Target, the UPF0235 protein Loa_00569 from Legionella (possibly one domain of it): MNKPPWLKVYPHYVTLQIKVKPGSKENQISIESSGQQLLLSLQAAACEGKANKMLIKYLAKRLRVQQKDILIQIGKESRNKVIRILTEDRNQEQIVEWLMTNIAIK

Starting binder, a nanobody (VHH) of 117 residues: QLQLVESGGGLVQAGGSMRLSCAASGSISNKAMGWHRQAPGKQRELVAAIYGDDTNYDDSVKGRFTISRDNTKNTVYLQMNSLKVEDTAVYYCARAVLRGGEVYWYWGQGTQVTVSS

Folding the sequences together gives this model.
């Protein structure tokens, strides 16, 4: 059974386990080599405030959700983060389908 | 009851081409669909996926395999070109499923693809 360990689905939100790599050439999301986390490469410098702002902006754009619906639940000052994305019924399925298509292949 | 039925597998010579089909029992137009494969002694791996206009491929098949869909026929295809012996595997059509807060791939029965040198 191929279940992504970095994704949990709850009635009104989903959570993503993410490792952030700041100072990258381009913004990119992939699966970290262990398969346990997403790897989020960001152009923003290692300054935590800038990386967190870019993380929220990038995810909101890719998942077509509002920035206000993306919360750094755990690890605000760490490269290892748990991100909560507030969802409604219809957009929850879209977010899950997008993640399974665009992220699940290394 | 979701049903995924793969077809089009068989024996093919290295360098050759083959097209796999997957008939789904329901609409696929807003669903993530994919192709997994499992070679002998290896873990099952996702090699191609499609959702709407988005496609993604494993590096080992990029440029050689193309996933596509026909929403009017509820069918997903895998066009496989420049086949290599290491592409030999059982190929499974797959659909992402959410149940009980868990997301996973649901697979069909599979179709054997054998690439001979």
């Amino acid at each position: 059974m191929n279940k992504p360990p970095w994704l949990k689905v709850y009635p009104h939100y989903v959570t993503l386990q993410i490792k952030v790599k700041p100072g990258s050439k381009e913004n990119q999301i992939s699966i970290e080599s262990s398969g346990q986390q997403l790897l989020l490469s960001l152009q923003a410098a290692a300054c935590e405030g800038k990386a967190n702002k870019m993380l929220i902006k990038y995810l909101a754009k890719r998942l077509r959700v509002q920035q206000k619906d993306i919360l750094i639940q755990i690890g605000k000052e760490s490269r290892n983060k748990v991100i909560r994305i507030l969802t409604e019924d219809r957009n929850q399925e879209q977010i899950v389908e997008w993640l399974m298509t665009n992220i699940a292949i290394k | 009851q979701l049903q995924l039925v793969e077809s089009g597998g068989g024996l093919v010579q290295a360098g050759g081409s083959m097209r796999l089909s997957c008939a789904a029992s329901g609409s696929i137009s807003n669903k993530a669909m994919g192709w997994h494969r499992q070679a002998p002694g290896k873990q099952r791996e996702l090699v191609a996926a499609i959702y709407g206009d988005d496609t993604n491929y494993d590096d080992s098949v990029k440029g050689r395999f193309t996933i596509s869909r026909d929403n009017t026929k509820n069918t997903v295809y895998l066009q496989m070109n420049s086949l290599k012996v290491e592409d030999t595997a059982v190929y499974y059509c797959a659909r992402a499923v959410l149940r009980g807060g868990e997301v996973y791939w649901y697979w069909g029965q599979g179709t054997q693809v054998t690439v001979s040198s």

The site combined a helical stretch of the target around E93 to T101, the loop following it, the strand carrying L7 and V9, and the N-terminal tail. Residues are numbered sequentially along each chain, not by an antibody scheme. All structures and binding outcomes here were predicted by a model, not measured.

In the starting design, the binder's CDR1 met the acidic target residues E93 and E97. CDR2 lay along the end of the helix and the following loop, which framework L46 also touched. CDR3 reached the strand, the tail and the helix's nonpolar V96 and M100, with framework W107 also against the tail. Each candidate was made from the best design so far, the incumbent, and compared with it.

## Candidate 1: A49S

The edit added a hydroxyl to the binder's A49, a CDR2 residue that rested against target T101. It was predicted to weaken binding, and the starting design remained the incumbent. The model could not place the variant with confidence, so there were no new contacts to read. A plausible explanation was that a polar group gave up its water in a snug spot without finding a hydrogen-bond partner.

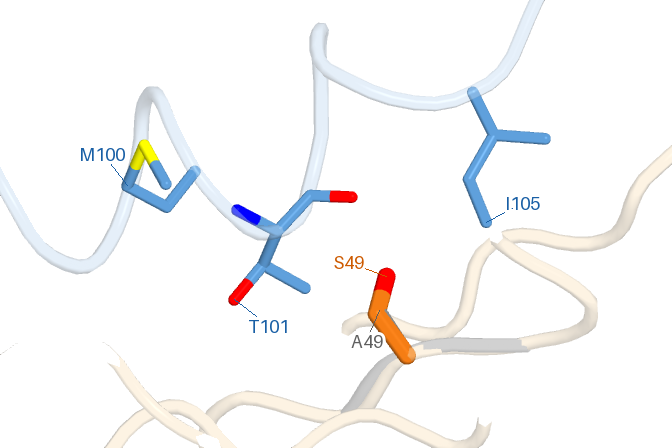
A49S overlaid on the incumbent's pose, with the old side chain gray, the new one orange, and target M100, T101 and I105 blue. In every panel, a dashed line is a polar contact in that particular model; the text goes by what most predictions agree on, which may be fewer bonds.

## Candidate 2: D58K

This edit reversed the charge of D58 in CDR2, which only grazed target I105 and K106. Predicted binding was essentially unchanged, and the edit was not kept. K58 brushed target I105, while binder N56 gained a hydrogen bond to target N102. Charge at this lightly engaged position seemed to matter little in this design.

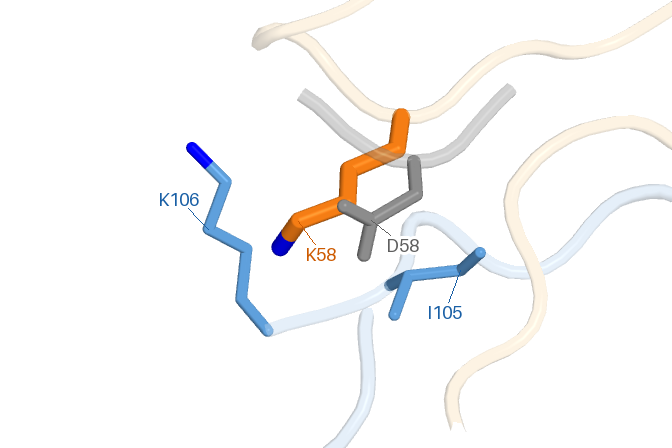
D58K beside target I105 and K106.

## Candidate 3: N56M

Methionine replaced N56 of CDR2, which hydrogen-bonded to the backbone of target N102 and lay against I105. By the model, the candidate was far less likely to bind, and it was dropped. No reliable pose emerged. Methionine is longer and cannot reproduce an amide's hydrogen bonds, so the target's loop backbone probably lost a polar partner it needed.

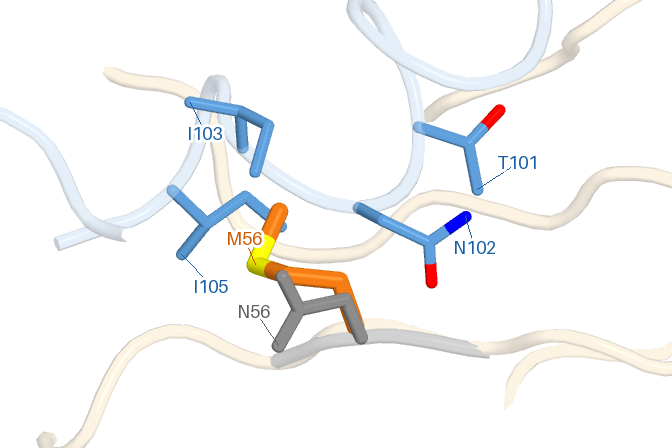
N56M overlaid on the incumbent's pose, with target T101, N102, I103 and I105.

## Candidate 4: Y104L

The binder's Y104, in CDR3, lay against M1 and K3 of the target's tail and was changed to leucine. Predicted binding was much weaker, so tyrosine stayed. The variant had no dependable placement on the target. Hydrophobicity alone appeared insufficient: a broad aromatic ring may support the long methionine and lysine side chains better than a short, branched group does.

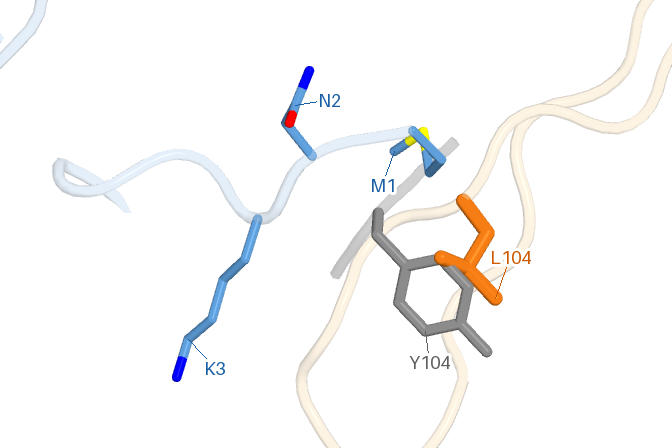
Y104L with target M1, N2 and K3.

## Candidate 5: L98S

The edit put a small polar serine in place of L98, a CDR3 residue touching target V9. It made no appreciable difference to predicted binding, and the incumbent stood. S98 kept no consistent contact with the target, which suggested that the leucine's contact with V9 contributed little at this stage.

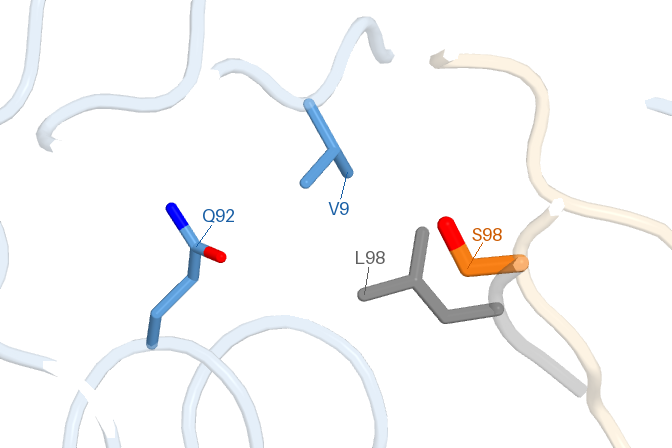
L98S near target V9 and Q92.

## Candidate 6: A32S

A32 in CDR1, which sat against target E97 and hydrogen-bonded to it through its own backbone, became serine. The model found the candidate about as likely to bind as the incumbent, and alanine was retained. S32 preserved both interactions and added a hydrogen bond to target T101. That bond may only have repaid the cost of taking the hydroxyl out of water.

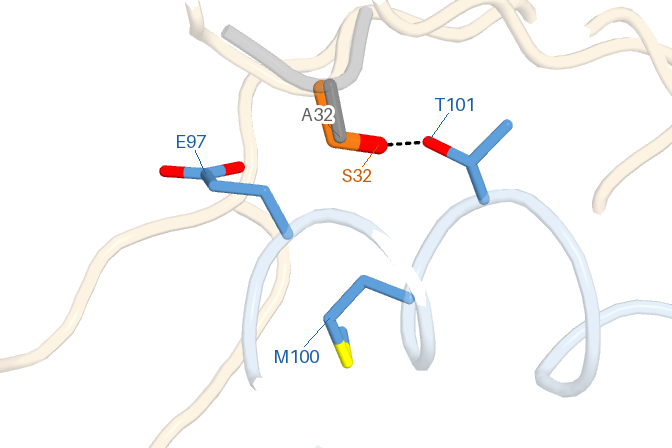
A32S with target E97, M100 and T101.

## Candidate 7: W105H

Histidine replaced W105 of CDR3, which contacted both N2 in the target's tail and M100 in its helix. Binding was predicted to weaken, and the edit was discarded. The model gave no trustworthy pose. The smaller, more polar ring presumably could not cover target M100 and reach the tail as the indole had.

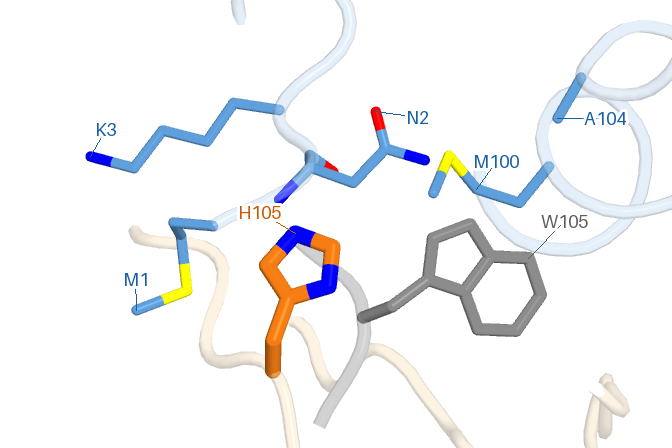
W105H overlaid on the incumbent's pose, with target M1, N2, K3, M100 and A104.

## Candidate 8: V103A

This edit trimmed V103 in CDR3, which nestled against the nonpolar target residues L7, V96 and M100. Predicted binding was stronger, and the candidate became the incumbent. A103 made only glancing contact with those residues and with target N2, K3, P4 and V9. Looser packing did not itself explain the gain. Possibly the branched valine had crowded the meeting point of tail, strand and helix, and alanine let CDR3 settle more comfortably.

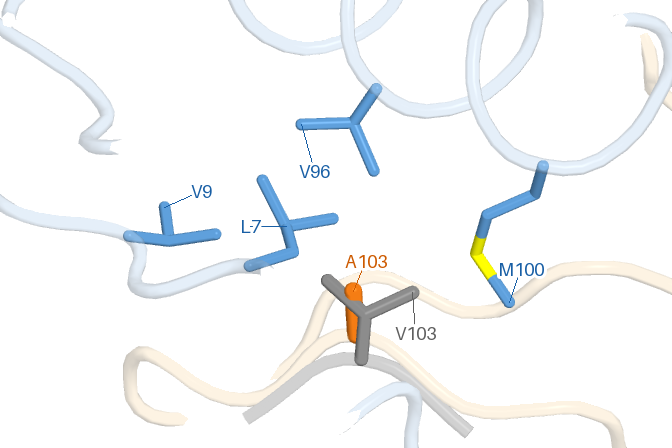
V103A among target L7, V9, V96 and M100.

## Candidate 9: D54G

In the incumbent, D54 of CDR2 formed a hydrogen bond to target W98, and the edit removed its side chain. The change was predicted to strengthen binding and was carried forward with V103A. G54 had no persistent target contact, so the contacts did not account for the result. Glycine might have eased the CDR2 turn, or losing a negative charge might have helped near a helix bearing target E93 and E97.

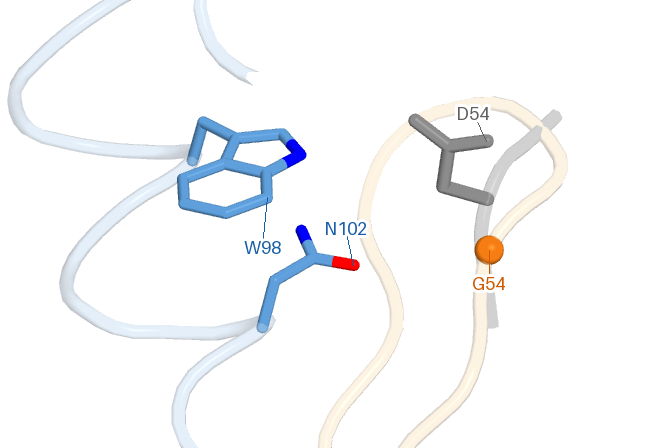
D54G near target W98 and N102.

## Candidate 10: G101Y

Tyrosine was introduced at G101 of CDR3. This glycine had shared a backbone hydrogen bond with target V9 in the starting design, but only skimmed that residue in the incumbent. The candidate was more likely to bind, by the model, and took over as incumbent. Y101 lay against target V9, Y10 and P11. Its ring probably helped by covering a largely nonpolar patch at the end of the strand, since aromatic rings pack well with proline and with other aromatics.

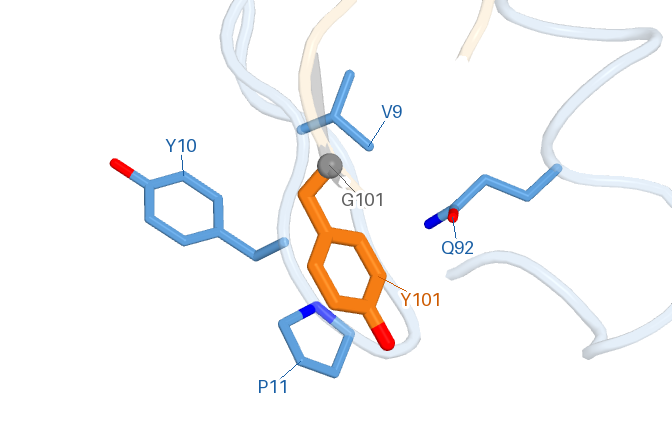
G101Y with target V9, Y10, P11 and Q92.

## Candidate 11: Y57F

The edit took the hydroxyl off Y57, a CDR2 residue in faint contact with target I105. Predicted binding stayed about level, and the edit was not adopted. F57 touched I105 just as lightly, so the hydroxyl seemed to have little role at the interface.

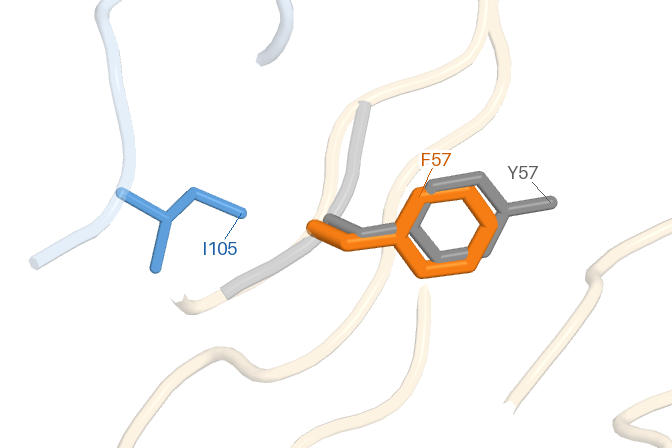
Y57F beside target I105.

## Candidate 12: Y101G+A103V

Two CDR3 positions returned to their starting residues. Y101 had covered target V9, Y10 and P11, while A103 had lightly touched target K3, P4, L7, V9, V96 and M100. Together the edits were predicted to weaken binding greatly, so the incumbent kept Y101 and A103. The model did not settle on a pose. Lost aromatic packing and renewed crowding would fit candidates 10 and 8, but the loss could not be divided between the two edits.

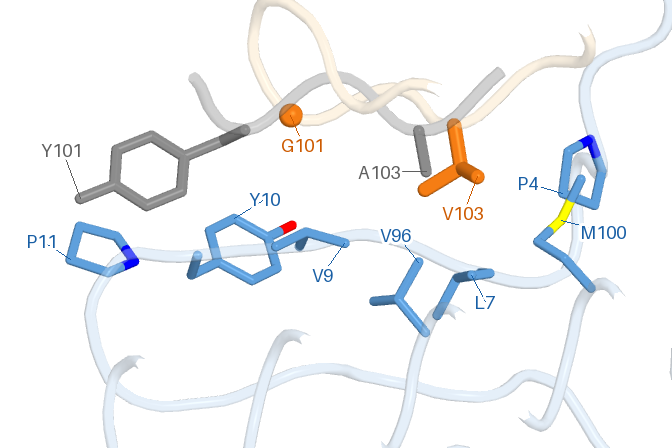
Y101G+A103V with target P4, L7, V9, Y10, P11, V96 and M100.

## Candidate 13: A32K

A long, positively charged lysine replaced A32 in CDR1, which still lay against target E97 and held its backbone hydrogen bond to it. Predicted binding was far weaker, and the incumbent was unchanged. The binder adopted a different pose, with K32 against target N102 and no salt bridge from it to E97. Since serine had been tolerated here, the likely problem was a lack of room for lysine, however complementary its charge.

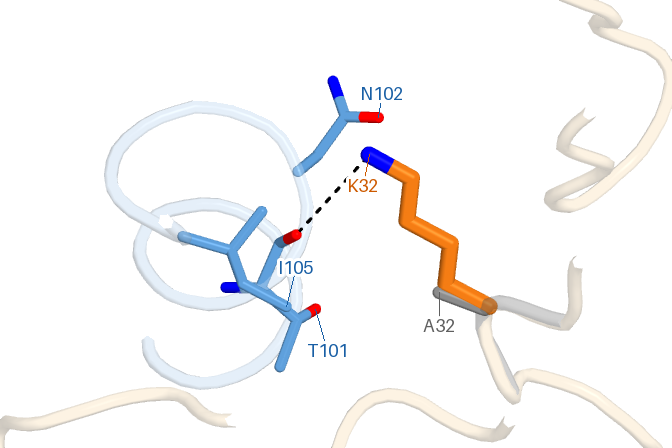
A32K with target T101, N102 and I105, the earlier binder overlaid on the candidate's pose.

## Candidate 14: A49V

The binder's A49, still against target T101, was enlarged to valine. This made the design less likely to bind, by the model, and alanine stayed. V49 reached target I105 as well as T101, but binder N56 lost its hydrogen bond to the backbone of target N102. The extra bulk may have nudged CDR2 out of register with the target's loop. Taken with A49S, the result suggested that this position suited a side chain both small and nonpolar.

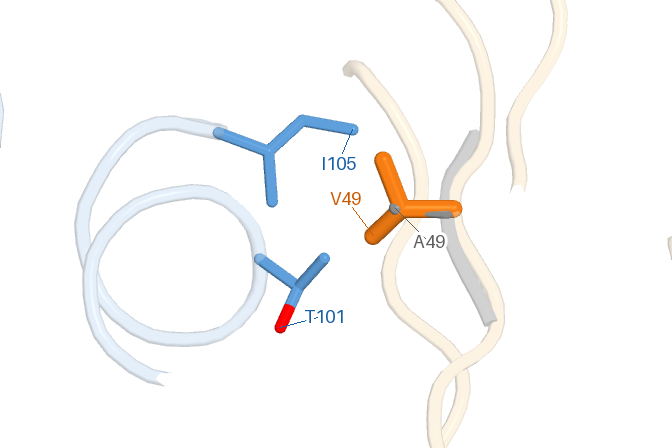
A49V with target T101 and I105.

## Candidate 15: Y51S

Serine replaced Y51 of CDR2, whose ring lay across target E97, W98 and T101. The prediction for binding hardly moved, and tyrosine was retained. S51 only grazed target T101, and binder A32 lost its backbone hydrogen bond to target E97, while binder L98 gained contact with target V96. A small shift toward CDR3 packing may have offset the losses.

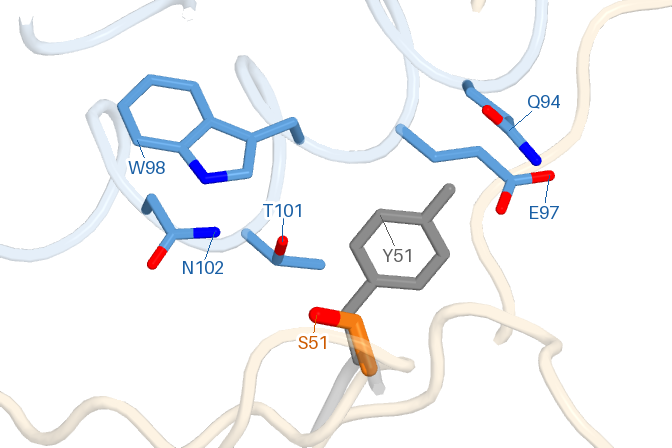
Y51S with target Q94, E97, W98, T101 and N102.

## Candidate 16: D58K+R99S

One edit reversed the charge of D58 in CDR2, which skimmed target I105 and K106. The other put serine at R99 in CDR3, which had no lasting target contact. The pair was predicted to strengthen binding, and both edits entered the incumbent.

K58 packed against target I105 and hydrogen-bonded to the backbone of K106, while S99 likewise had no lasting contact. Binder D59 gained a backbone-to-backbone hydrogen bond with target I105, and binder L98 gained contact with target V96. Binder N56 lost its bond to the backbone of target N102. A closer fit to the target's C-terminal end was a plausible cause of the gain. However, D58K alone had been neutral in an earlier design and R99S was never tried alone, so neither could be given the credit.

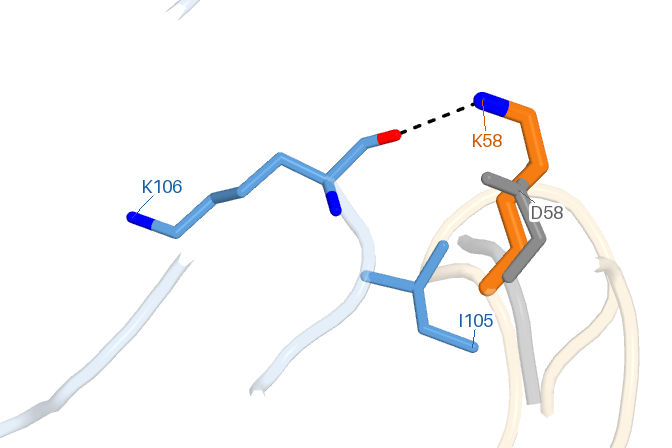
D58K with target I105 and K106.

## The final design

The best design overall carried D54G+D58K+R99S+G101Y+V103A: QLQLVESGGGLVQAGGSMRLSCAASGSISNKAMGWHRQAPGKQRELVAAIYGDGTNYKDSVKGRFTISRDNTKNTVYLQMNSLKVEDTAVYYCARAVLSGYEAYWYWGQGTQVTVSS

Its predicted binding was far stronger than that of the starting design, and the model was confident in its interface.

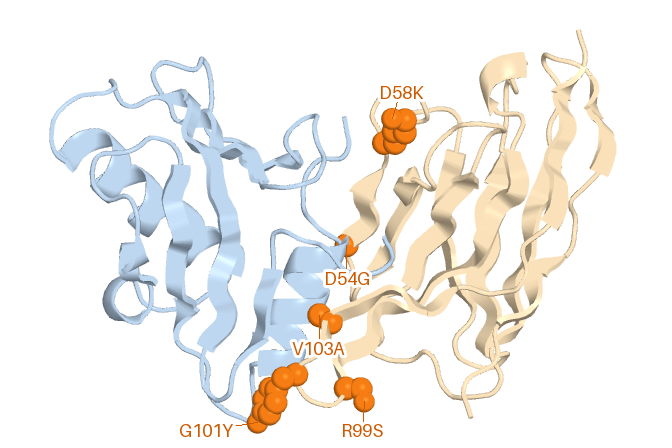
The whole final complex, with the target pale blue, the binder pale orange, and side chains that differ from the start as orange spheres.

## What the predictions favored

At the target's tail and strand, the predictions favored large aromatic side chains in CDR3. In the final design, binder Y101 covered target V9, Y10 and P11, binder Y104 met target N2 and K3, and binder W105 joined target N2 to M100 and T101. Binder E102 added a salt bridge to target K3, though that position was never edited. Among these rings, position 103 did better with alanine than with valine.

Along the helix, the model preferred small binder residues: alanine or serine at 32, against target E97, and alanine at 49, against target T101. The following loop offered backbone groups for hydrogen bonding. Binder N56 ended up bonded to the backbones of target T101 and I103, while binder K58 and D59 engaged those of target K106 and I105, respectively. K58 was favored in the company of S99, and glycine was favored at 54 without a stable contact.

The changes to avoid, by these predictions, were leucine or histidine in place of the rings at binder 104 and 105, methionine for the amide at 56, lysine at 32, and added bulk or polarity at 49. Binder positions 51, 57 and 98 tolerated the smaller residues tried, so a visible contact was not always one on which predicted binding depended.